# Design review: a nanobody against a secreted protein from Streptomyces leeuwenhoekii

The target is a secreted protein from Streptomyces leeuwenhoekii: MKTRKIGAALTVALAALAYAGAPAAADGHVQRFDGSARVTFYSTGEKLKVCDGRKDGHSAVGRLYRSDTGKTYSVWRRAGVGCSTFNYSMPEGTDVKYRACLGNWNNKTYWGCSVRVDDEA

The starting nanobody, numbered sequentially along its chain: QVQLQESGGGLVQAGGSLRLSCAASGRTSSINFMGWYRQAPGKERELVATINRGGVIMYADSVRGRFTIARDNAKNTVYLQMNSLNPEDTAVYYCNALVPLTPNSYPYDYWGQGTQVTVSS

Computed backbone of the complex, before any changes:
Amino acid sequence: MKTRKIGAALTVALAALAYAGAPAAADGHVQRFDGSARVTFYSTGEKLKVCDGRKDGHSAVGRLYRSDTGKTYSVWRRAGVGCSTFNYSMPEGTDVKYRACLGNWNNKTYWGCSVRVDDEA
Amino acid sequence: QVQLQESGGGLVQAGGSLRLSCAASGRTSSINFMGWYRQAPGKERELVATINRGGVIMYADSVRGRFTIARDNAKNTVYLQMNSLNPEDTAVYYCNALVPLTPNSYPYDYWGQGTQVTVSS
Repeated sequence: MKTRKIGAALTVALAALAYAGAPAAADGHVQRFDGSARVTFYSTGEKLKVCDGRKDGHSAVGRLYRSDTGKTYSVWRRAGVGCSTFNYSMPEGTDVKYRACLGNWNNKTYWGCSVRVDDEA
Repeated sequence: QVQLQESGGGLVQAGGSLRLSCAASGRTSSINFMGWYRQAPGKERELVATINRGGVIMYADSVRGRFTIARDNAKNTVYLQMNSLNPEDTAVYYCNALVPLTPNSYPYDYWGQGTQVTVSS
């Protein structure tokens, strides 16, 4: 008679675990649902792309927090419909947080922001 | 050139669970991110979760720890397992696919028709 022993813990269900912690370095994307403002972060090269998808008189604004400076920056697409990509230098492993908003460049206000995405450079 | 077909919405009591599915068809090889947005009455559509082709996941803070997104690249299908539902999760849930996401290109969205999720108290 062969007896079977179930060995060490199966690496099963674990993969189903939801990770609520800080994200690993990766590309990420967030936008307003109608595409009026979109933000993509590229962890390779630390680039932020801000896209304006509507000709509605508003600017698209990326709000970018960087843990290495402790500050949040407004990153503007001012040239109408289309995308602008901004290159940054930041240490590997820098925590970043970003969201896509509408804005008015003349008075530097923003509103209608997407949810915030947490990421890592 | 991409079609998204959603299923799995419905009525559920608070504390319950639902699993949404979204199958992509058409020119799916260029899809980078798939995900879920939701729109509650009187609110704008907001991000719930996304997953890219490489398996990198982002969650909105309001659902982190309760919702799990998963992707089957071979079937071009994304799933959203929603646990511990509460009335504030009541919304129309929309599947989204993003193509392409390179720094030099303008992204395109595709959207499903939406599926209603209603959480009763």

Every structure and binding outcome described here is predicted by computation, and none is measured.

## Round 1: Pro100→Ile

Pro100→Ile, in the binder's CDR3, is predicted to boost binding over the starting design. Proline makes no lasting contact, while isoleucine grazes target Ala26, Thr40, Tyr42 and Lys49. Other contacts rearrange: binder Phe33 and Asn52 engage target Ala26 as binder Val56 leaves it. Binder Pro103 gains a backbone hydrogen bond to target Lys49, while binder Thr102 loses its bonds to target Tyr42 and Lys49.

Since isoleucine touches so lightly, the benefit may come partly from freeing the loop of proline's constraint. This design becomes the incumbent.

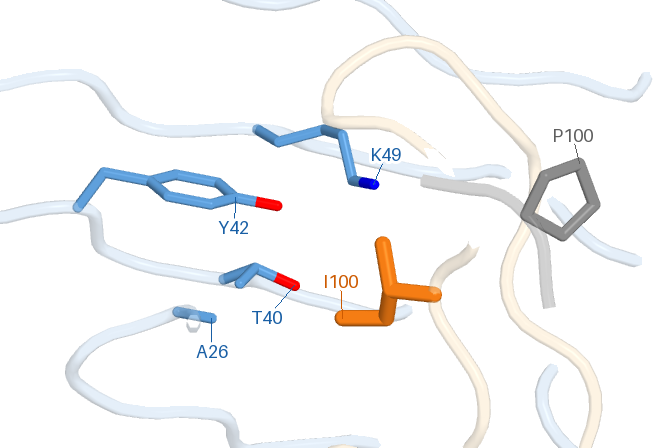
Pro100→Ile is shown with the old side chain in gray, the new one in orange, and target Ala26, Thr40, Tyr42 and Lys49 in blue. The close-ups each come from a single predicted structure, whose polar contacts are dashed; some don't hold up in repeat predictions, and the text doesn't count them.

## Round 2: Phe33→Leu/Asn52→Arg

With Phe33→Leu/Asn52→Arg, in CDR1 and CDR2, the modelled interface deteriorates sharply. In the incumbent, binder Phe33 lies along target Ala26 to His29, and binder Asn52 hydrogen-bonds to the backbone of target Ala26 and Asp27. The variant cannot be placed reliably on the target. Arginine may be too long for asparagine's site, but this round cannot separate the replacements. Neither is kept.

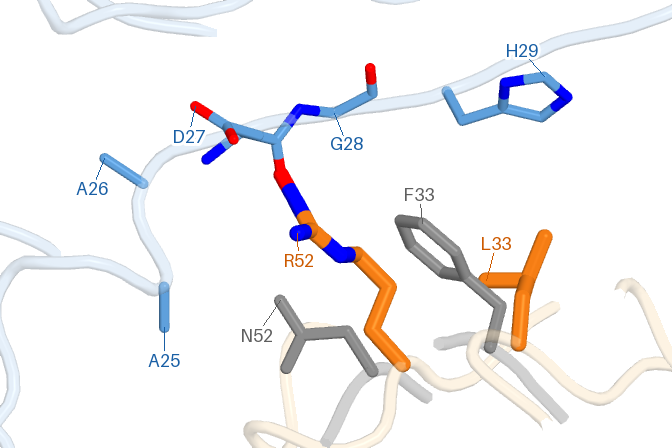
Phe33→Leu/Asn52→Arg is shown beside target Ala25 to His29.

## Round 3: Pro107→Phe

The design carrying Pro107→Phe in CDR3 is predicted to bind more tightly. Proline rests against target Arg38 and Cys51; phenylalanine keeps those contacts and reaches target His29 as the binder shifts. Binder Ser105 now hydrogen-bonds to target Lys49 through its side chain, while backbone bonds from binder Pro103 and Ser105 to that lysine disappear, as does a bond from binder Tyr106 to target Gly35.

A broad ring plausibly covers this patch better, since histidine and arginine both offer flat faces for packing. Phe107 joins Ile100 in the incumbent.

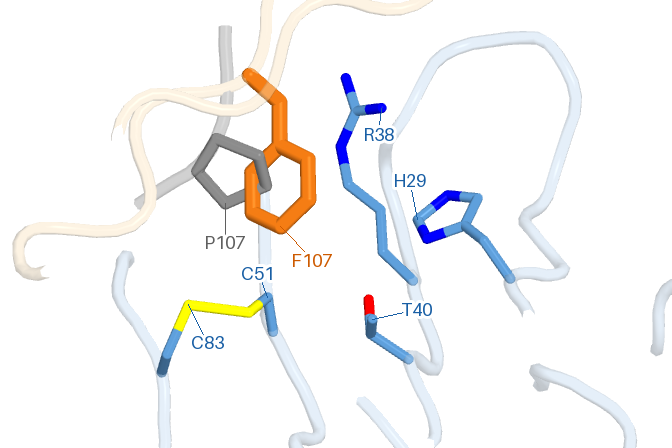
Pro107→Phe is shown among target His29, Arg38, Thr40, Cys51 and Cys83.

## Round 4: Phe107→Tyr

Phe107→Tyr underperforms the incumbent in silico. Tyrosine retains the ring's contacts, adds target Lys49 and hydrogen-bonds to target Thr40. The binder also moves, bringing its Met58 against target Asp119 and breaking the bond between its Ser105 and target Lys49. The new hydrogen bond may not repay that loss and the cost of taking a hydroxyl out of water. Phe107 stays.

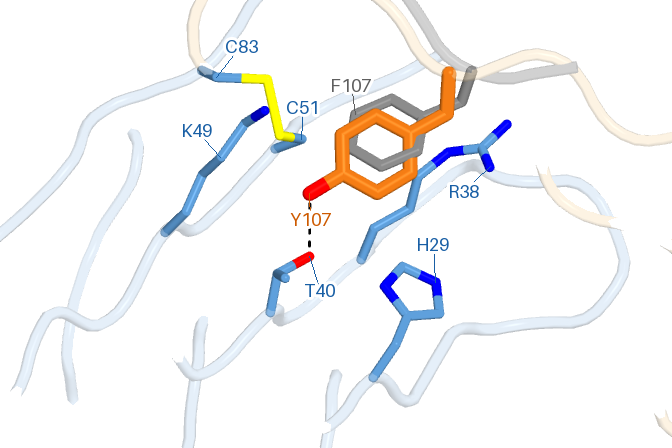
Phe107→Tyr is shown with target His29, Arg38, Thr40, Lys49, Cys51 and Cys83.

## Round 5: Tyr59→Arg/Phe107→Leu

Together, Tyr59→Arg/Phe107→Leu are predicted to diminish binding. In CDR2, tyrosine only brushes target Met1 and Arg116, and arginine finds no stable partner. At binder position 107, leucine keeps target Arg38 but gives up His29 and Cys51. Target Lys49 also trades its bond with binder Ser105 for one with the backbone of binder Pro103. Reduced packing at 107 is a plausible cause, though it is not isolated. The incumbent stands.

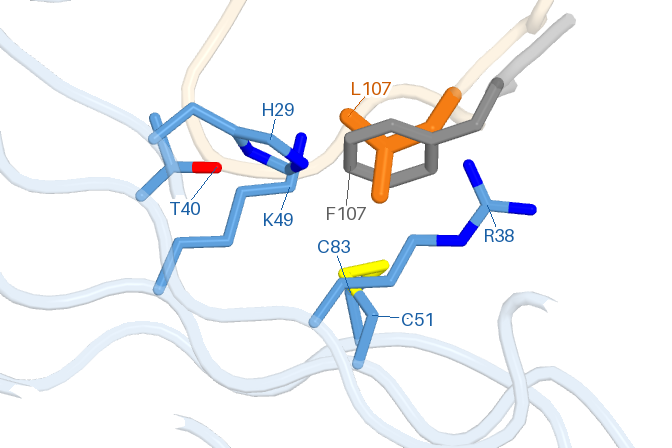
Phe107→Leu is shown near target His29, Arg38, Thr40, Lys49, Cys51 and Cys83.

## Round 6: Phe33→Glu

Phe33→Glu in the binder's CDR1 is predicted to be very harmful. The incumbent's ring covers target Ala26 to His29, whereas the variant has no dependable binding arrangement. Glutamate probably suits the site poorly because it removes nonpolar surface and brings negative charge near target Asp27. It is dropped.

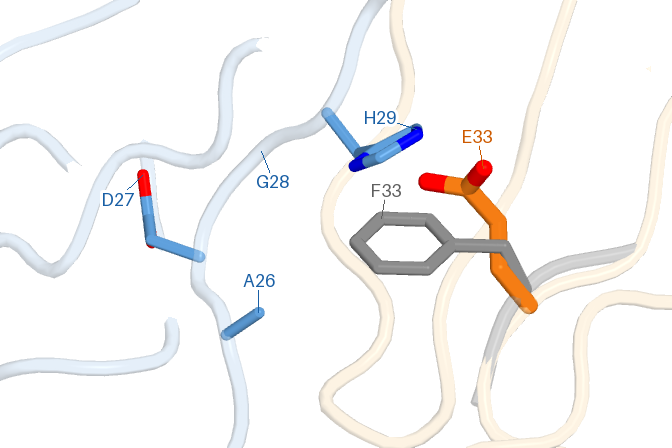
Phe33→Glu is overlaid on the incumbent's pose beside target Ala26 to His29.

## Round 7: Asp109→Lys

With Asp109→Lys in CDR3, the nanobody is predicted to bind far more weakly. Aspartate hydrogen-bonds to target Gln31 and forms a salt bridge with target Arg38; with lysine, no convincing complex emerges. Reversing the charge presumably turns attraction to that arginine into repulsion. Asp109 is retained.

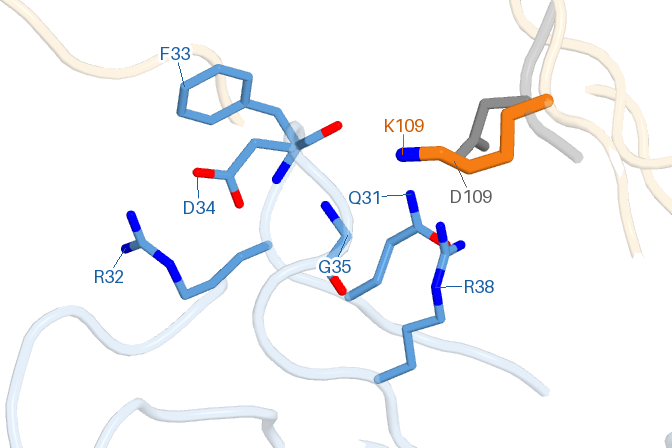
Asp109→Lys is overlaid on the incumbent's pose with target Gln31 to Gly35 and Arg38.

## Round 8: Ile57→Phe

Ile57→Phe in CDR2 is predicted to be harmless, with no gain either. Neither side chain holds a consistent contact with the target, which likely explains why the extra bulk matters so little. The incumbent keeps Ile57.

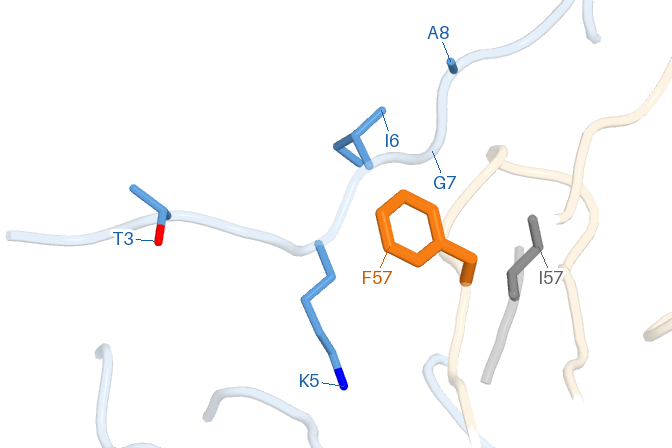
Ile57→Phe is shown with target Thr3, Lys5, Ile6, Gly7 and Ala8.

## Round 9: Phe33→Tyr

The binder replacement Phe33→Tyr underperforms by a wide margin in silico. Of the target stretch from Ala26 to His29, tyrosine holds only His29. The binder shifts, its Asn52 loses the backbone of target Asp27, and its framework Arg64 loses a salt bridge to target Asp118. The site appears unable to accommodate the added hydroxyl without displacing the nanobody. Phenylalanine remains.

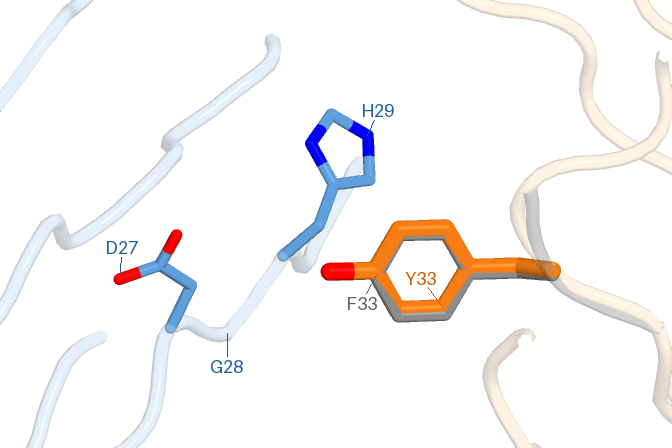
Phe33→Tyr is shown beside target Asp27, Gly28 and His29, with the old binder superimposed on the new pose.

## Round 10: Phe33→Ile/Asp109→Trp

The pair Phe33→Ile/Asp109→Trp is predicted to diminish binding severely. The variant's placement is too uncertain for new contacts to be read. Isoleucine puts a branched side chain where the ring meets target Ala26 to His29, and bulky, neutral tryptophan cannot reproduce the salt bridge to target Arg38. Either or both could be responsible, and neither is carried forward.

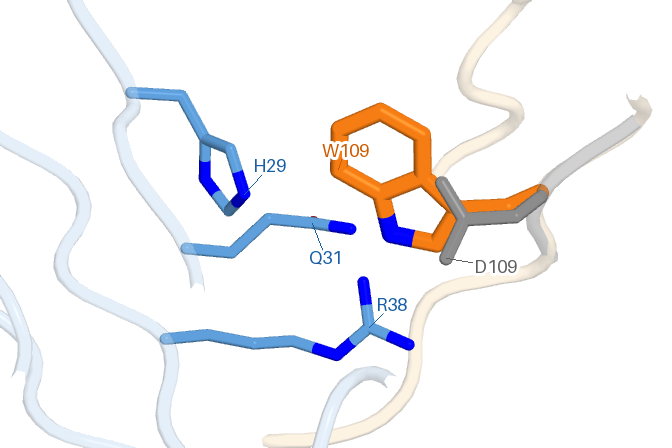
Asp109→Trp is overlaid on the incumbent's pose near target His29, Gln31 and Arg38.

## Round 11: Val56→Lys/Ser105→Asp

With Val56→Lys/Ser105→Asp, the modelled interface improves greatly. In CDR2, valine only skims target Asp27, while lysine lies against it and forms a salt bridge with target Asp119. In CDR3, serine's hydrogen bond to target Lys49 gives way to an aspartate salt bridge, with packing against both that lysine and target Cys83. Binder Met58 also gains contact with target Asp119.

Each replacement sets a complementary charge beside a charged target residue, so both may contribute, though their shares are unknown. Lys56 and Asp105 enter the incumbent alongside Ile100 and Phe107.

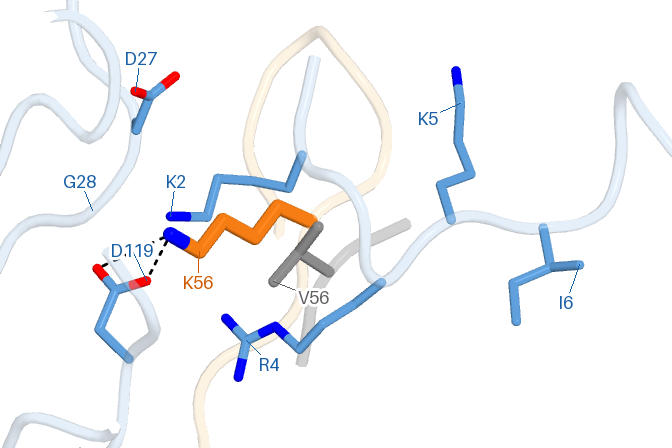
Val56→Lys is shown with target residues including Asp27, Gly28 and Asp119.

## Round 12: Phe107→Val

The Phe107→Val variant is predicted to bind much more weakly. The incumbent's ring now spans target Arg38, Cys51 and Cys83. Valine reaches only the arginine, and the binder changes position. Nonpolar character alone seems insufficient here without the reach to cover the cysteines. Phe107 is kept.

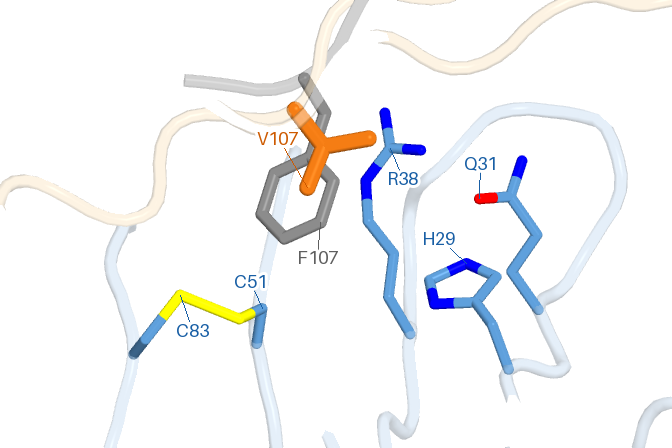
Phe107→Val is shown among target His29, Gln31, Arg38, Cys51 and Cys83.

## Round 13: Phe33→Leu

On its own, the binder replacement Phe33→Leu is predicted to be harmless, finishing about level with the incumbent. Phenylalanine now contacts target Gly28 and His29; leucine keeps the histidine, while binder Lys56 picks up the glycine. An aromatic ring thus appears dispensable in this design.

That casts suspicion on Asn52→Arg in round 2, although the binder has since changed and Lys56 may be compensating. With no gain from leucine, the incumbent keeps Phe33.

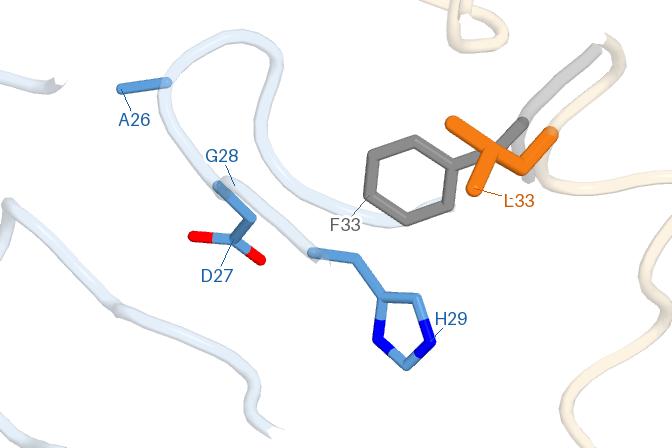
Phe33→Leu is shown beside target Ala26 to His29.

## Round 14: Leu98→Glu

Leu98→Glu in CDR3 is predicted to be highly harmful. Leucine sits against target His29, which binder Phe33 also touches, and the glutamate variant settles into no trustworthy pose. As in round 6, a likely explanation is the cost of burying a carboxylate where nonpolar side chains flank the histidine. Leu98 stays.

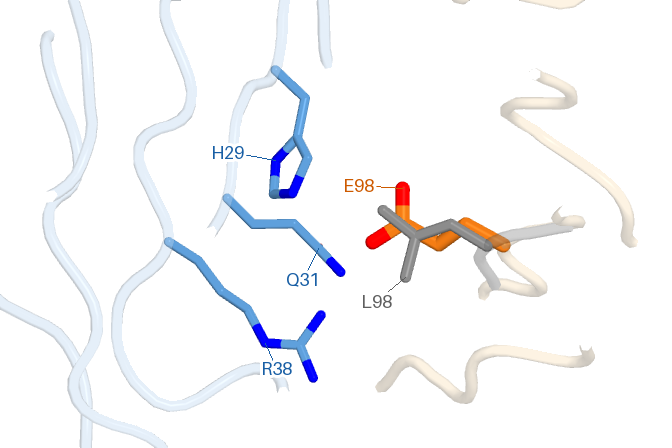
Leu98→Glu is overlaid on the incumbent's pose with target His29, Gln31 and Arg38.

## Round 15: Asn52→Asp/Met58→Leu

The CDR2 pair Asn52→Asp/Met58→Leu underperforms in silico. Aspartate preserves the hydrogen bond to the backbone of target Asp27, but brings a like charge close to that residue. Leucine keeps methionine's contacts with target Gly28, Val117 and Asp119 and loses target Tyr98. Repulsion, shorter reach or both could account for the result. The incumbent is unchanged.

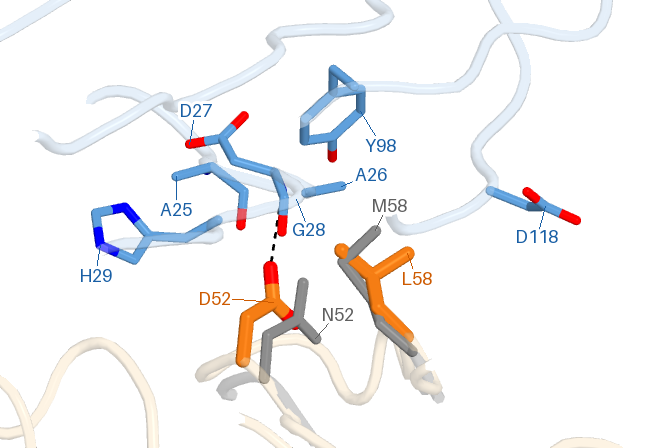
Asn52→Asp/Met58→Leu is shown with target Ala25 to His29, Tyr98 and Asp118.

## Round 16: Asp109→Glu

Asp109→Glu is predicted to diminish binding. Glutamate keeps both the hydrogen bond to target Gln31 and the salt bridge to target Arg38, so the contacts do not explain the difference. Its longer side chain may be costlier to hold in place. Asp109 remains.

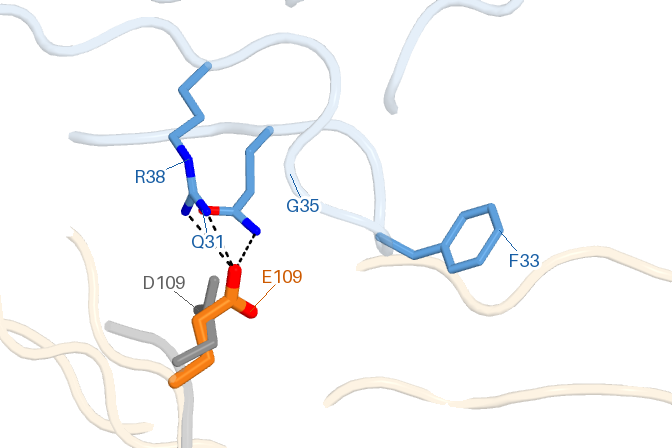
Asp109→Glu is shown near target Gln31, Phe33, Gly35 and Arg38.

## The final design and what this target wants

The best design is the incumbent from round 11, carrying Val56→Lys/Pro100→Ile/Ser105→Asp/Pro107→Phe. It is predicted to bind far more tightly than the starting nanobody, and its interface is modelled with confidence.

Its sequence is: QVQLQESGGGLVQAGGSLRLSCAASGRTSSINFMGWYRQAPGKERELVATINRGGKIMYADSVRGRFTIARDNAKNTVYLQMNSLNPEDTAVYYCNALVILTPNDYFYDYWGQGTQVTVSS

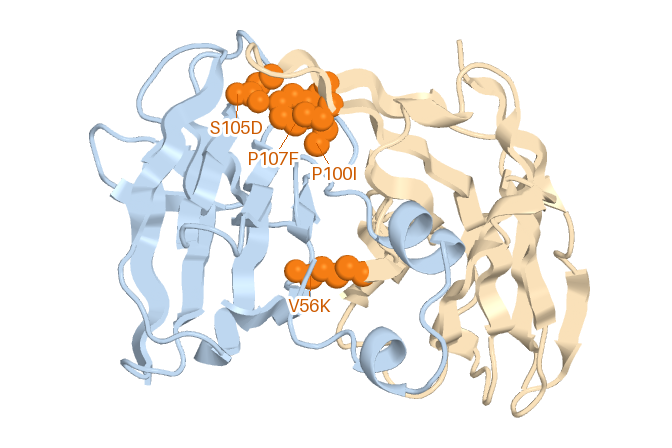
The final complex is shown with the target in pale blue, the binder in pale orange, and the side chains that differ from the start as orange spheres.

The predictions favor complementary charges. Binder Asp109 pairs with target Arg38 and hydrogen-bonds to target Gln31; glutamate serves less well, and lysine is strongly disfavored. Binder Lys56 and Asp105, tested only together, bring a large predicted gain while facing target Asp119 and Lys49, respectively.

They also favor nonpolar side chains of suitable shape. Binder position 107 does best with phenylalanine across target Arg38, Cys51 and Cys83, ahead of proline, valine or tyrosine. Around target His29, the preference is for phenylalanine or leucine at binder position 33 and leucine at 98. Glutamate at either position and tyrosine at 33 are best avoided. Isoleucine is preferred to proline at binder position 100, perhaps for its effect on the loop.

In CDR2, the predictions support keeping Asn52 against the backbone of target Asp27 and Met58 against target Tyr98 and Val117, although neither is varied alone. Binder position 57 tolerates a larger side chain. The framework contributes modelled contacts that remain untested: binder Tyr37, Arg45 and Trp111 gather around target Phe33, binder Leu47 meets target Val115, and binder Glu44 and Arg64 form salt bridges with target Arg32 and Asp118, respectively.